# Designing a minibinder for a bacterial PaaX-like protein

The target is a bacterial protein annotated as a transcriptional repressor PaaX-like central Cas2-like domain-containing protein.

Target sequence: MAFNNDLLTVLFRNTMSYKLLREFAHKRRQKEVKDSVLRTTLYRLRKQGLVVQKDGKWSITNLGKDFLKRKEKAKIWEHGLYDKSLRERDKNMIIAFDIPESERRKRDWLRVELRLLGFDPIQKSVWFGPYPLPREFIQSLGKLELITYLKFFRARKDEVV

Starting binder: SLEERKENLLAFLKMQGADSIKDAIRIAREFLKILEESGSSKNKEYIKAVKKILKELEEEEKQ

Backbone model:
């Protein structure tokens, strides 16, 4: 059930090939996802008009965005988009992290969560995206003992090359 | 270093919506609560940094 929302959420800000969606799904669930399950889910979402496929890449439709809003789960991850009065596009930050290899699963989890929050990688461990960060994400960082590995910097999109 | 960690924390607080010293204190207290509720000894040094920043902010507010 949450799997559909995860796919819609990542496609909210990204156009992605099937290969990238498969990698996202594997890392998000921290286990293999069968191709049959992922393909069936994507084609069902397409049949419902929630996503489209063009030139081998998947993207969300306006109907899909409205569907995600009604599920309310996106409210936490679309913090600035929910505020309909004004959304400032220059409220951006950089998150840099240096997580030991012994904690690879947590590092993979973090990369997935950052993408769901609308961050894009500049490098493997340097990500650019919107602030503020949701409280629940910060709570997860604390529980997973990741927060000490992270650095936060204010940034503008035109300052990132 | 400790100074770089303080600067990073101040930037974080501003990004989380601290438009005044009262806001910064409130947000720092919430962040500290999250860190302490984690129950992790790995967060201990970071908790110290947050407490130092919070103390400095509280003293600045009194002026």
């Amino acid at each position: 059930m949450a799997f559909n929302n995860d796919l819609l959420t990542v496609l909210f800000r990204n156009t992605m090939s099937y290969k990238l969606l498969r990698e996202f799904a594997h890392k998000r669930r921290q286990k293999e996802v069968k191709d049959s399950v992922l393909r069936t889910t994507l084609y069902r979402l397409r049949k419902q008009g929630l996503v489209v496929q063009k030139d081998g890449k998947w993207s969300i439709t306006n109907l899909g965005k409205d569907f995600l809003k009604r599920k309310e789960k996106a409210k936490i991850w679309e913090h600035g988009l929910y505020d309909k009065s004004l959304r400032e596009r220059d409220k951006n930050m950089i998150i840099a992290f240096d997580i030991p290899e012994s904690e690879r699963r947590k590092r993979d989890w973090l990369r997935v969560e950052l993408r769901l929050l609308g961050f894009d990688p500049i490098q493997k461990s340097v990500w650019f995206g919107p602030y503020p960060l949701p409280r629940e994400f910060i709570q997860s960082l604390g529980k997973l003992e990741l927060i000490t590995y992270l650095k936060f910097f204010r940034a503008r999109k035109d300052e990132v090359v | 270093s400790l100074e770089e960690r303080k600067e990073n924390l101040l930037a974080f607080l501003k990004m989380q919506g601290a438009d005044s010293i009262k806001d910064a204190i409130r947000i720092a207290r919430e962040f500290l609560k999250i860190l302490e509720e984690s129950g992790s000894s790995k967060n201990k040094e970071y908790i110290k940094a947050v407490k130092k920043i919070l103390k400095e902010l509280e003293e600045e507010e009194k002026q």

All structures and binding changes described here come from a predictive model, not from measurement.

## Design 1: A28G, N43Y

With A28G and N43Y, the binder is predicted to bind much more tightly. In its third helix, Asn43 hydrogen-bonds only to the backbone of target Gly142. Tyr43 bonds to the target backbone at Leu141, Gly142, Leu146 and Ile147, and packs against Gly142, Glu145, Ile147 and Thr148. Tyrosine suits such a site because it combines a broad ring with a hydrogen-bonding hydroxyl. Position 28 makes no lasting contact either way, so tyrosine is the likelier cause, although neither replacement is tested alone. This design becomes the parent, the best so far and the basis for further replacements.

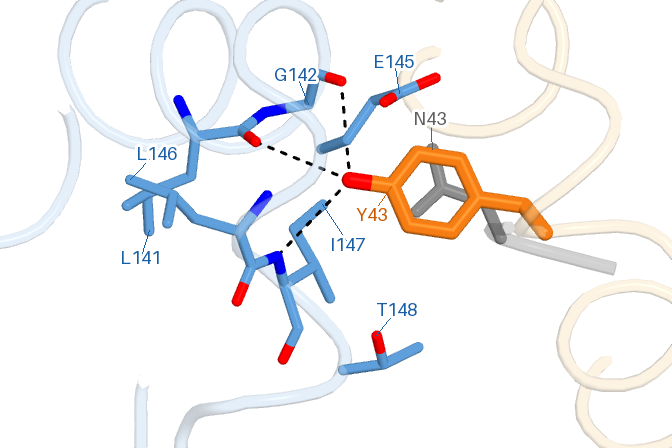
N43Y beside target Leu141, Gly142 and Glu145 through Thr148, with the old side chain in gray, the new one in orange and target residues in blue. Here and below, any dashes link polar atoms that lie close in one sampled model; a bond that most other predictions lack is treated as absent in the text.

## Design 2: M15A

Computed binding goes down with M15A. Met15, in the binder's first helix, lies against target Met93, Tyr131, Phe152, Phe153 and Arg154, whereas alanine only grazes Met93, Tyr131 and Pro132. In this parent, the long, flexible methionine apparently supplies packing that a methyl group cannot. The parent is retained.

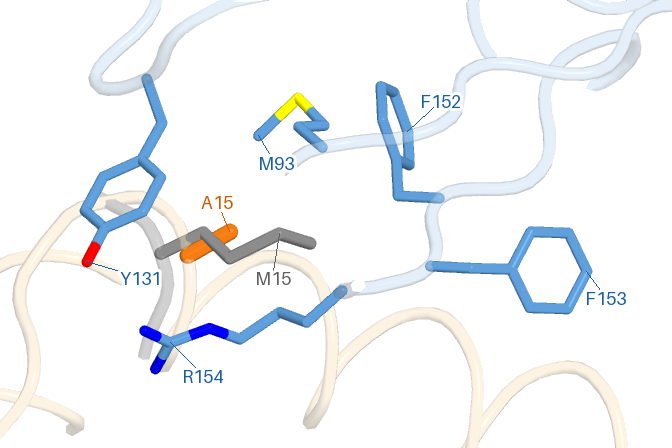
M15A with target Met93, Tyr131, Phe152, Phe153 and Arg154.

## Design 3: Q16K, F31Q, K42E

The combination of Q16K, F31Q and K42E is strongly disfavored by the calculation and is dropped. The model finds no reliable binding arrangement, so only the parent's contacts can guide interpretation. There, binder Gln16 hydrogen-bonds to the backbone of target Leu133, Phe31 packs against target Ile138 and Ile147, and Lys42 forms a salt bridge with target Glu103. A lost hydrogen bond, reduced hydrophobic packing and a reversed charge could each contribute.

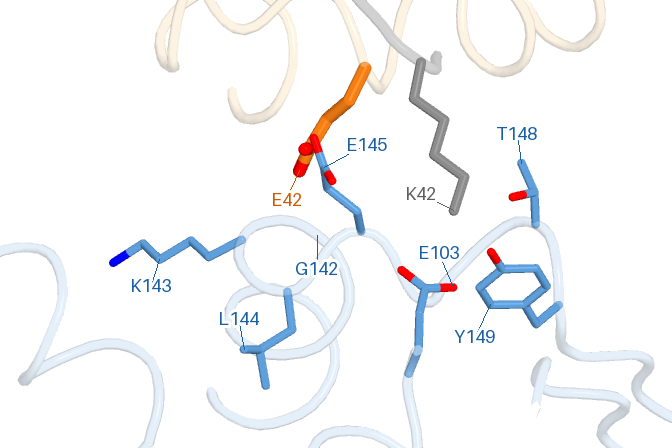
K42E, laid onto the parent's pose, with target residues including Glu103, Glu145 and Tyr149.

## Design 4: R5L, Q16Y, I34L

A design carrying R5L, Q16Y and I34L is predicted to bind far more weakly and is discarded. Its placement on the target is uncertain. Binder Arg5 has no persistent contact to lose, but Gln16 sits against target Pro132 and Leu133, and Ile34, in the second helix, against target Ile138 and Gln139. Tyrosine may be too bulky, and leucine branches differently from isoleucine; their effects cannot be separated.

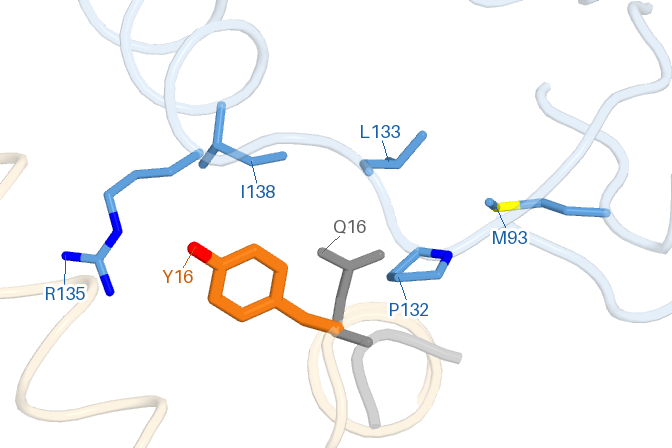
Q16Y near target Met93, Pro132, Leu133, Arg135 and Ile138.

## Design 5: Q16A, I34S

Computed binding falls sharply with Q16A and I34S, and the parent stands. No dependable complex emerges. Alanine has no amide to offer the backbone of target Leu133, and serine lacks the hydrophobic bulk that binder Ile34 presents to target Ile138. Crowding is an unlikely explanation here, since both side chains shrink.

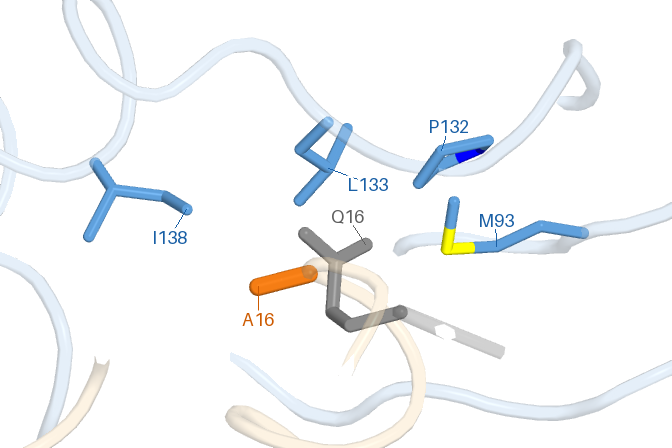
Q16A near target Met93, Pro132, Leu133 and Ile138.

## Design 6: Q16L, I34Y

The pair Q16L and I34Y is computed to be highly unfavorable and is not kept. Again the binder cannot be placed with confidence. Leucine roughly matches glutamine in size, but its side chain cannot hydrogen-bond to target Leu133, while tyrosine may fit poorly against target Ile138 and Gln139. Shape and chemistry may both matter at these binder positions.

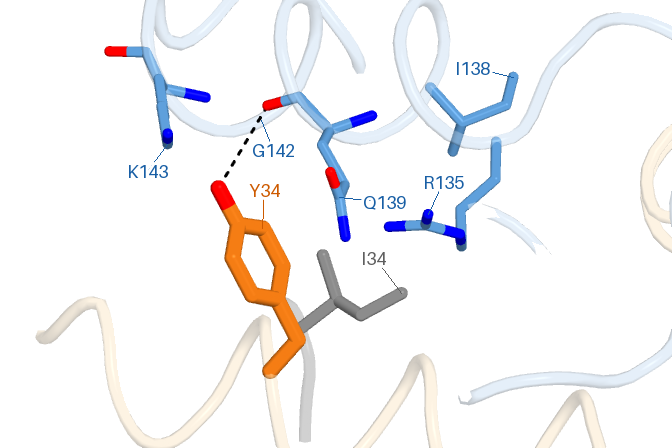
I34Y beside target Arg135, Ile138, Gln139, Gly142 and Lys143.

## Design 7: A11L, F12W, K42E

With A11L, F12W and K42E, predicted binding is much weaker, so the parent remains. The model offers no trustworthy arrangement. In the parent, Ala11 skims target Phe152, and Phe12 packs against target Ile138 and Phe152. Enlarging both could crowd this surface, while glutamate at binder position 42 could repel target Glu103 and Glu145.

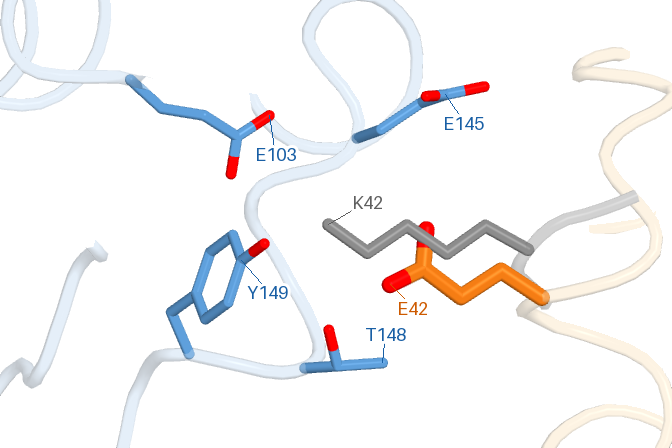
K42E with target Glu103, Glu145, Thr148 and Tyr149.

## Design 8: M15A, K42M, E61A

Together, M15A, K42M and E61A lower computed binding and are set aside. Binder Ala15 packs against target Met93 and Tyr131 but loses methionine's reach to Phe152, Phe153 and Arg154. Binder Met42 still rests on target Glu145, but gives up the salt bridge to Glu103 and a hydrogen bond to Tyr149. Position 61 has no stable contact before or after. M15A alone is unfavorable in this parent and could account for the decline.

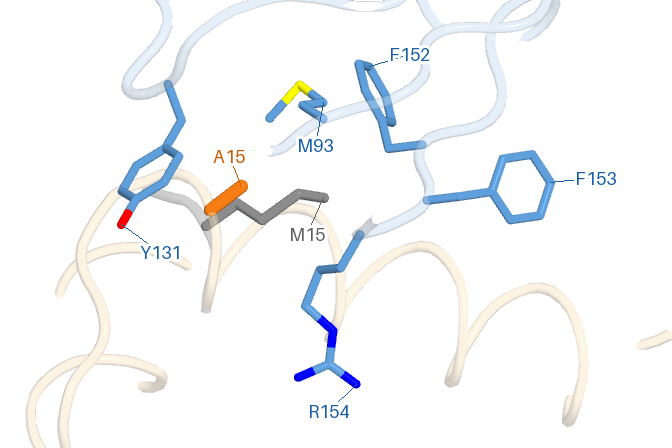
M15A beside target Met93, Tyr131 and Phe152 through Arg154.

## Design 9: F31Y, S40G, Y43H

The calculation disfavors F31Y, S40G and Y43H together, leaving the parent in place. Binder Tyr31 keeps phenylalanine's contact with target Ile138 but loses Ile147. In a binder loop, Gly40 lacks serine's hydrogen bond to target Glu145. Binder His43 still packs against target Gly142, Glu145 and Ile147, but makes none of tyrosine's backbone hydrogen bonds, perhaps because it is shorter. Any of these losses could matter.

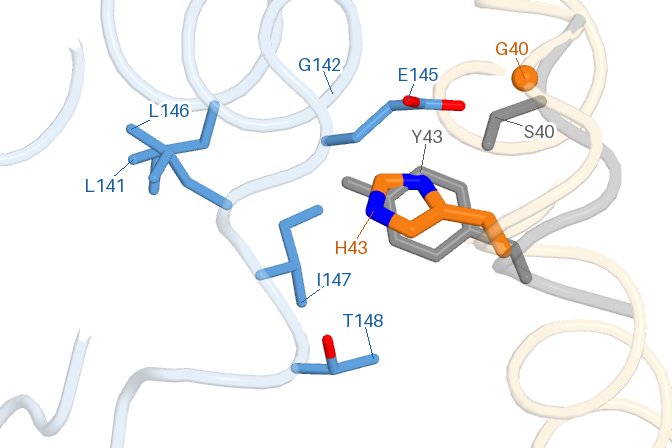
Y43H and S40G with target Leu141, Gly142 and Glu145 through Thr148.

## Design 10: S38V

S38V leaves computed binding essentially unchanged and is not adopted. In the binder's second helix, serine lies against target Gly142, and the more hydrophobic valine also reaches Lys143. Meanwhile, binder Leu35 loses its packing on target Ile147, which may offset the gain.

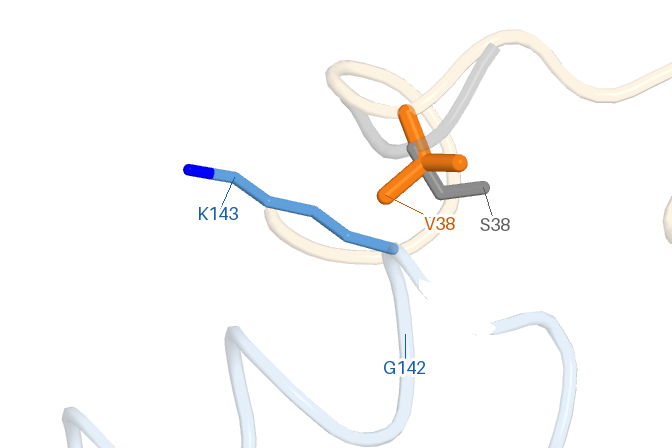
S38V against target Gly142 and Lys143.

## Design 11: M15A, Q16L, Y43F

Predicted binding drops steeply with M15A, Q16L and Y43F, and none is retained. No well-defined complex is obtained. Besides shortening binder Met15, the replacements remove the Gln16 amide and the Tyr43 hydroxyl. Leucine and phenylalanine preserve bulk, but their side chains cannot hydrogen-bond to the target backbone, a plausible part of the loss.

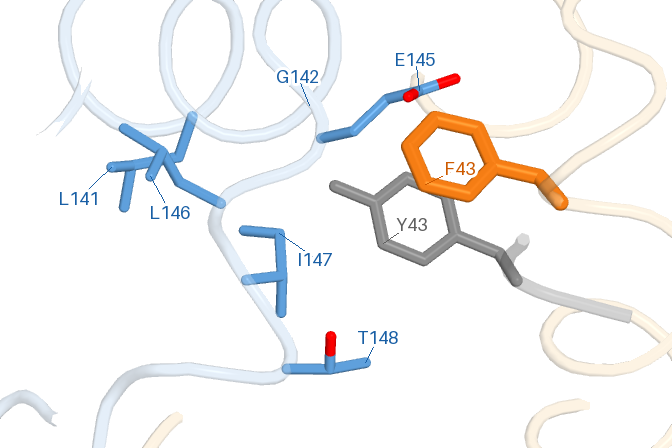
Y43F near target Leu141, Gly142 and Glu145 through Thr148.

## Design 12: A11N

The A11N design is predicted to bind more tightly. Where alanine only brushes target Phe152, asparagine hydrogen-bonds to its backbone. Binder Asn8, a helical turn away, also gains a bond to the backbone of target Leu150 and packing against Lys151. A small amide appears well suited to the accessible backbone of this target strand. This design becomes the parent.

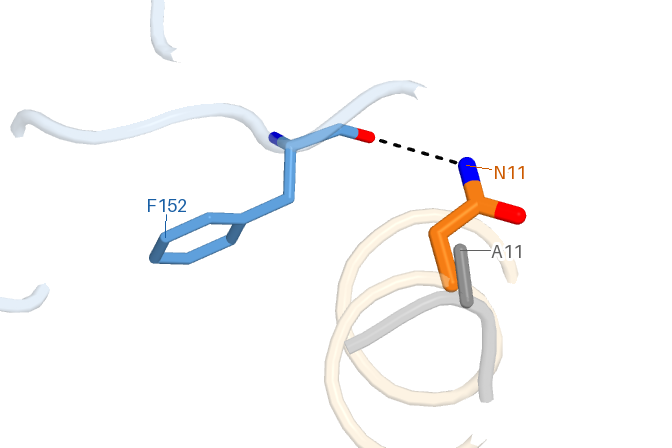
A11N beside target Phe152.

## Design 13: M15A, S38V, K42M

Computed binding goes up with M15A, S38V and K42M. Binder Ala15 packs against target Met93, Phe152 and Phe153, giving up methionine's contacts with Tyr131 and Arg154. The backbones of binder Lys14 and Ala18 now hydrogen-bond to target Arg154, while binder Asn8 loses its contacts along the strand. Binder Val38 adds packing on target Lys143, and Met42 keeps target Glu145 while losing Glu103 and Tyr149.

In the earlier parent, M15A alone is unfavorable and S38V is neutral. With Asn11 present, the smaller residue may let the first helix settle differently, although no replacement can be credited individually. Evidently a replacement's effect can depend on its companions. This design becomes the parent.

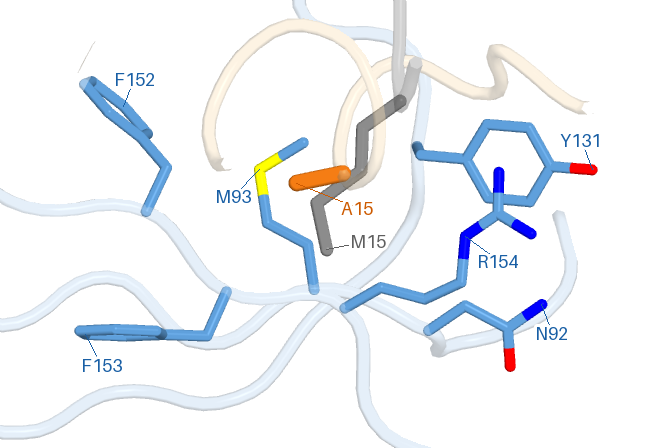
M15A with target Asn92, Met93, Tyr131 and Phe152 through Arg154.

## Design 14: A15K

A15K is computed to be very unfavorable, and alanine stays. The lysine variant has no reliable placement. Binder Ala15 faces the hydrophobic target residues Met93, Phe152 and Phe153, where a charged group would probably be costly to bury. Since the similarly long methionine is accommodated in earlier parents, charge is a likelier problem than length alone.

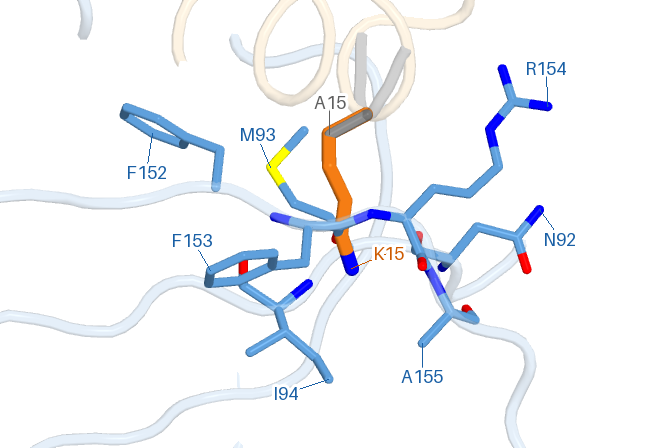
A15K, laid onto the parent's pose, among target residues including Met93, Phe152, Phe153 and Arg154.

## Design 15: E4N, D19N, S40I

Introducing E4N, D19N and S40I weakens predicted binding, so the parent is kept. In a binder loop, Asn19 reduces aspartate's salt bridge with target Arg154 to a hydrogen bond. Binder Asn4 loses glutamate's faint contact with target Lys151. Binder Ile40 packs against target Lys143 instead of grazing Glu145, and binder Glu37 loses its hydrogen bond to target Gln139. Weaker charge pairing is a reasonable but unproven explanation.

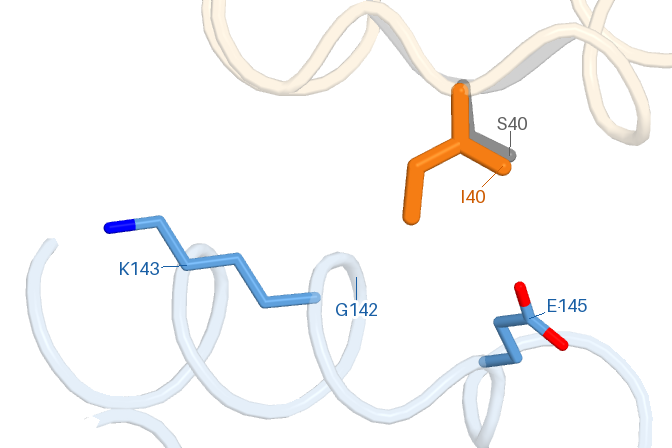
S40I with target Gly142, Lys143 and Glu145.

## Design 16: E30D, L35V, E37A

E30D, L35V and E37A produce no appreciable change in computed binding and are not carried forward. All lie in the binder's second helix. Position 30 loses a marginal contact with target Arg135, and position 35 remains at the fringe of target Ile147. Ala37 gives up glutamate's salt bridge to target Arg135 and hydrogen bond to Gln139. These polar contacts may be dispensable, or their loss may be compensated; the contacts alone do not say which.

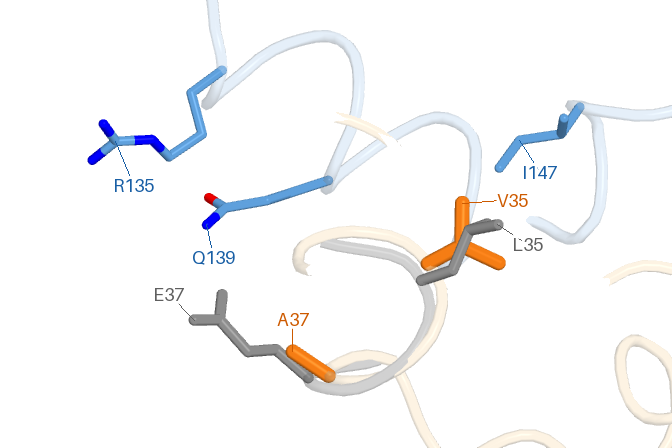
E37A and L35V with target Arg135, Gln139 and Ile147.

## Design 17: Q16Y, E30N, Y43V

The calculation strongly disfavors Q16Y, E30N and Y43V as a set, and the parent persists. No convincing complex is found. Binder Glu30 is peripheral, but in this parent Gln16 and Tyr43 hydrogen-bond to the backbone of target Leu133 and Gly142, respectively. Disturbing both could loosen separate parts of the interface at once.

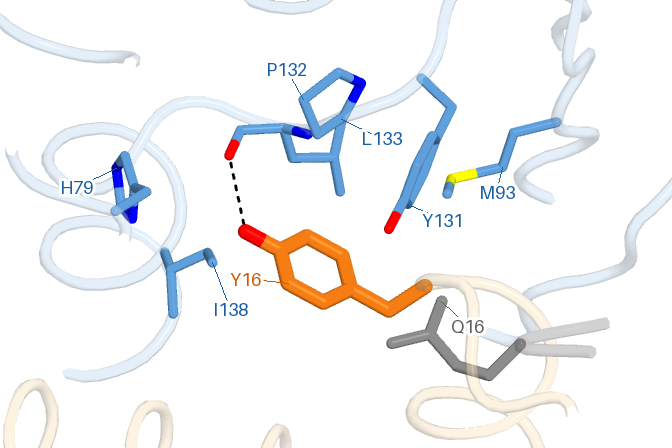
Q16Y near target residues including Met93, Tyr131, Pro132 and Leu133.

## Design 18: N11A, Q16H, V38S

With N11A, Q16H and V38S, the binder is predicted to bind far more weakly, and the replacements are dropped. Its position is again unresolved. The two reversions shorten binder side chains that pack against target Phe153 (Asn11) and Gly142 and Lys143 (Val38). Histidine can form hydrogen bonds, but its rigid ring may not reproduce glutamine's approach to target Leu133.

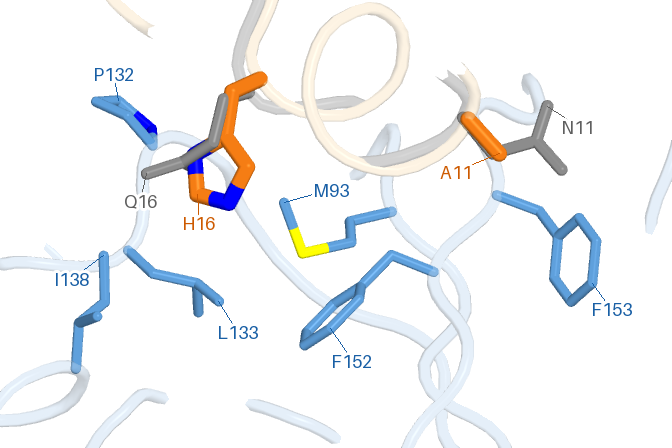
Q16H and N11A, laid onto the parent's pose, with target residues including Pro132, Leu133, Phe152 and Phe153.

## Design 19: Q16K, A18K, D19R

Computed binding goes down greatly with Q16K, A18K and D19R, which are not retained. The model cannot settle on a placement. In the parent, the Ala18 backbone and the Asp19 carboxylate both engage target Arg154. The replacements cluster positive charge near that arginine, probably turning attraction into repulsion, and also remove the binder's Gln16 amide.

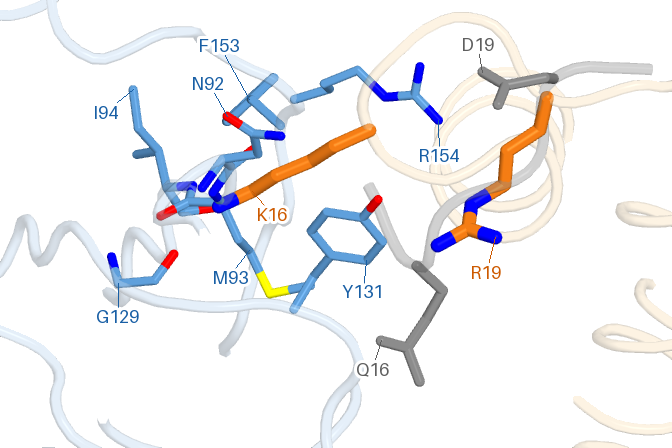
Q16K and D19R, laid onto the parent's pose, with target residues including Met93, Tyr131, Phe153 and Arg154.

## The final binder and what the predictions favor

Design 13 is the best overall. It carries A11N, M15A, A28G, S38V, K42M and N43Y, has a confidently modelled interface, and is predicted to bind much more tightly than the starting binder.

Final sequence: SLEERKENLLNFLKAQGADSIKDAIRIGREFLKILEEVGSSMYKEYIKAVKKILKELEEEEKQ

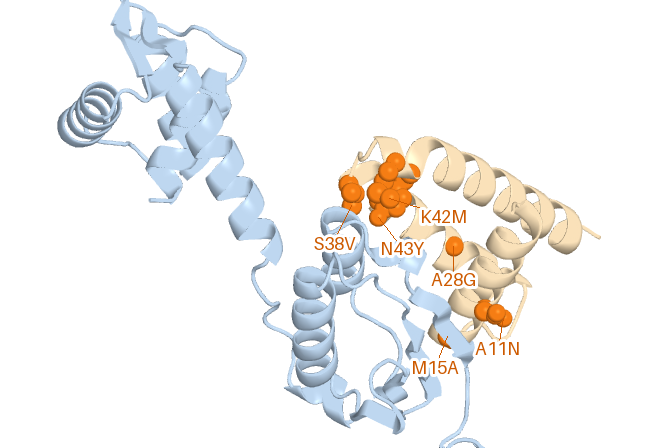
The final complex, with the target in pale blue, the binder in pale orange and side chains that differ from the start as orange spheres.

The predictions favor a binder that combines hydrophobic packing with hydrogen bonds to the target backbone. Along the target strand containing Phe152 and Phe153, they favor a small amide at binder position 11, phenylalanine at 12 and a nonpolar residue at 15. Alanine serves at 15 alongside Asn11, Val38 and Met42, whereas methionine is preferred in the earlier parent. Binder Asp19 complements target Arg154, and Gln16 bonds to the backbone of target Leu133. Every design replacing Gln16 is strongly disfavored, though each also contains other replacements.

Around target Ile138, Gly142 and Ile147, the favored binder presents hydrophobic Phe31, Ile34 and Val38, together with the ring and hydroxyl of Tyr43. Binder positions 30, 35 and 37 appear more tolerant. The clearest thing to avoid is lysine at binder position 15. Results from combined replacements also argue against positive charge near target Arg154, negative charge at binder position 42, added bulk at 11 and 12, and loss of Gln16 or Tyr43.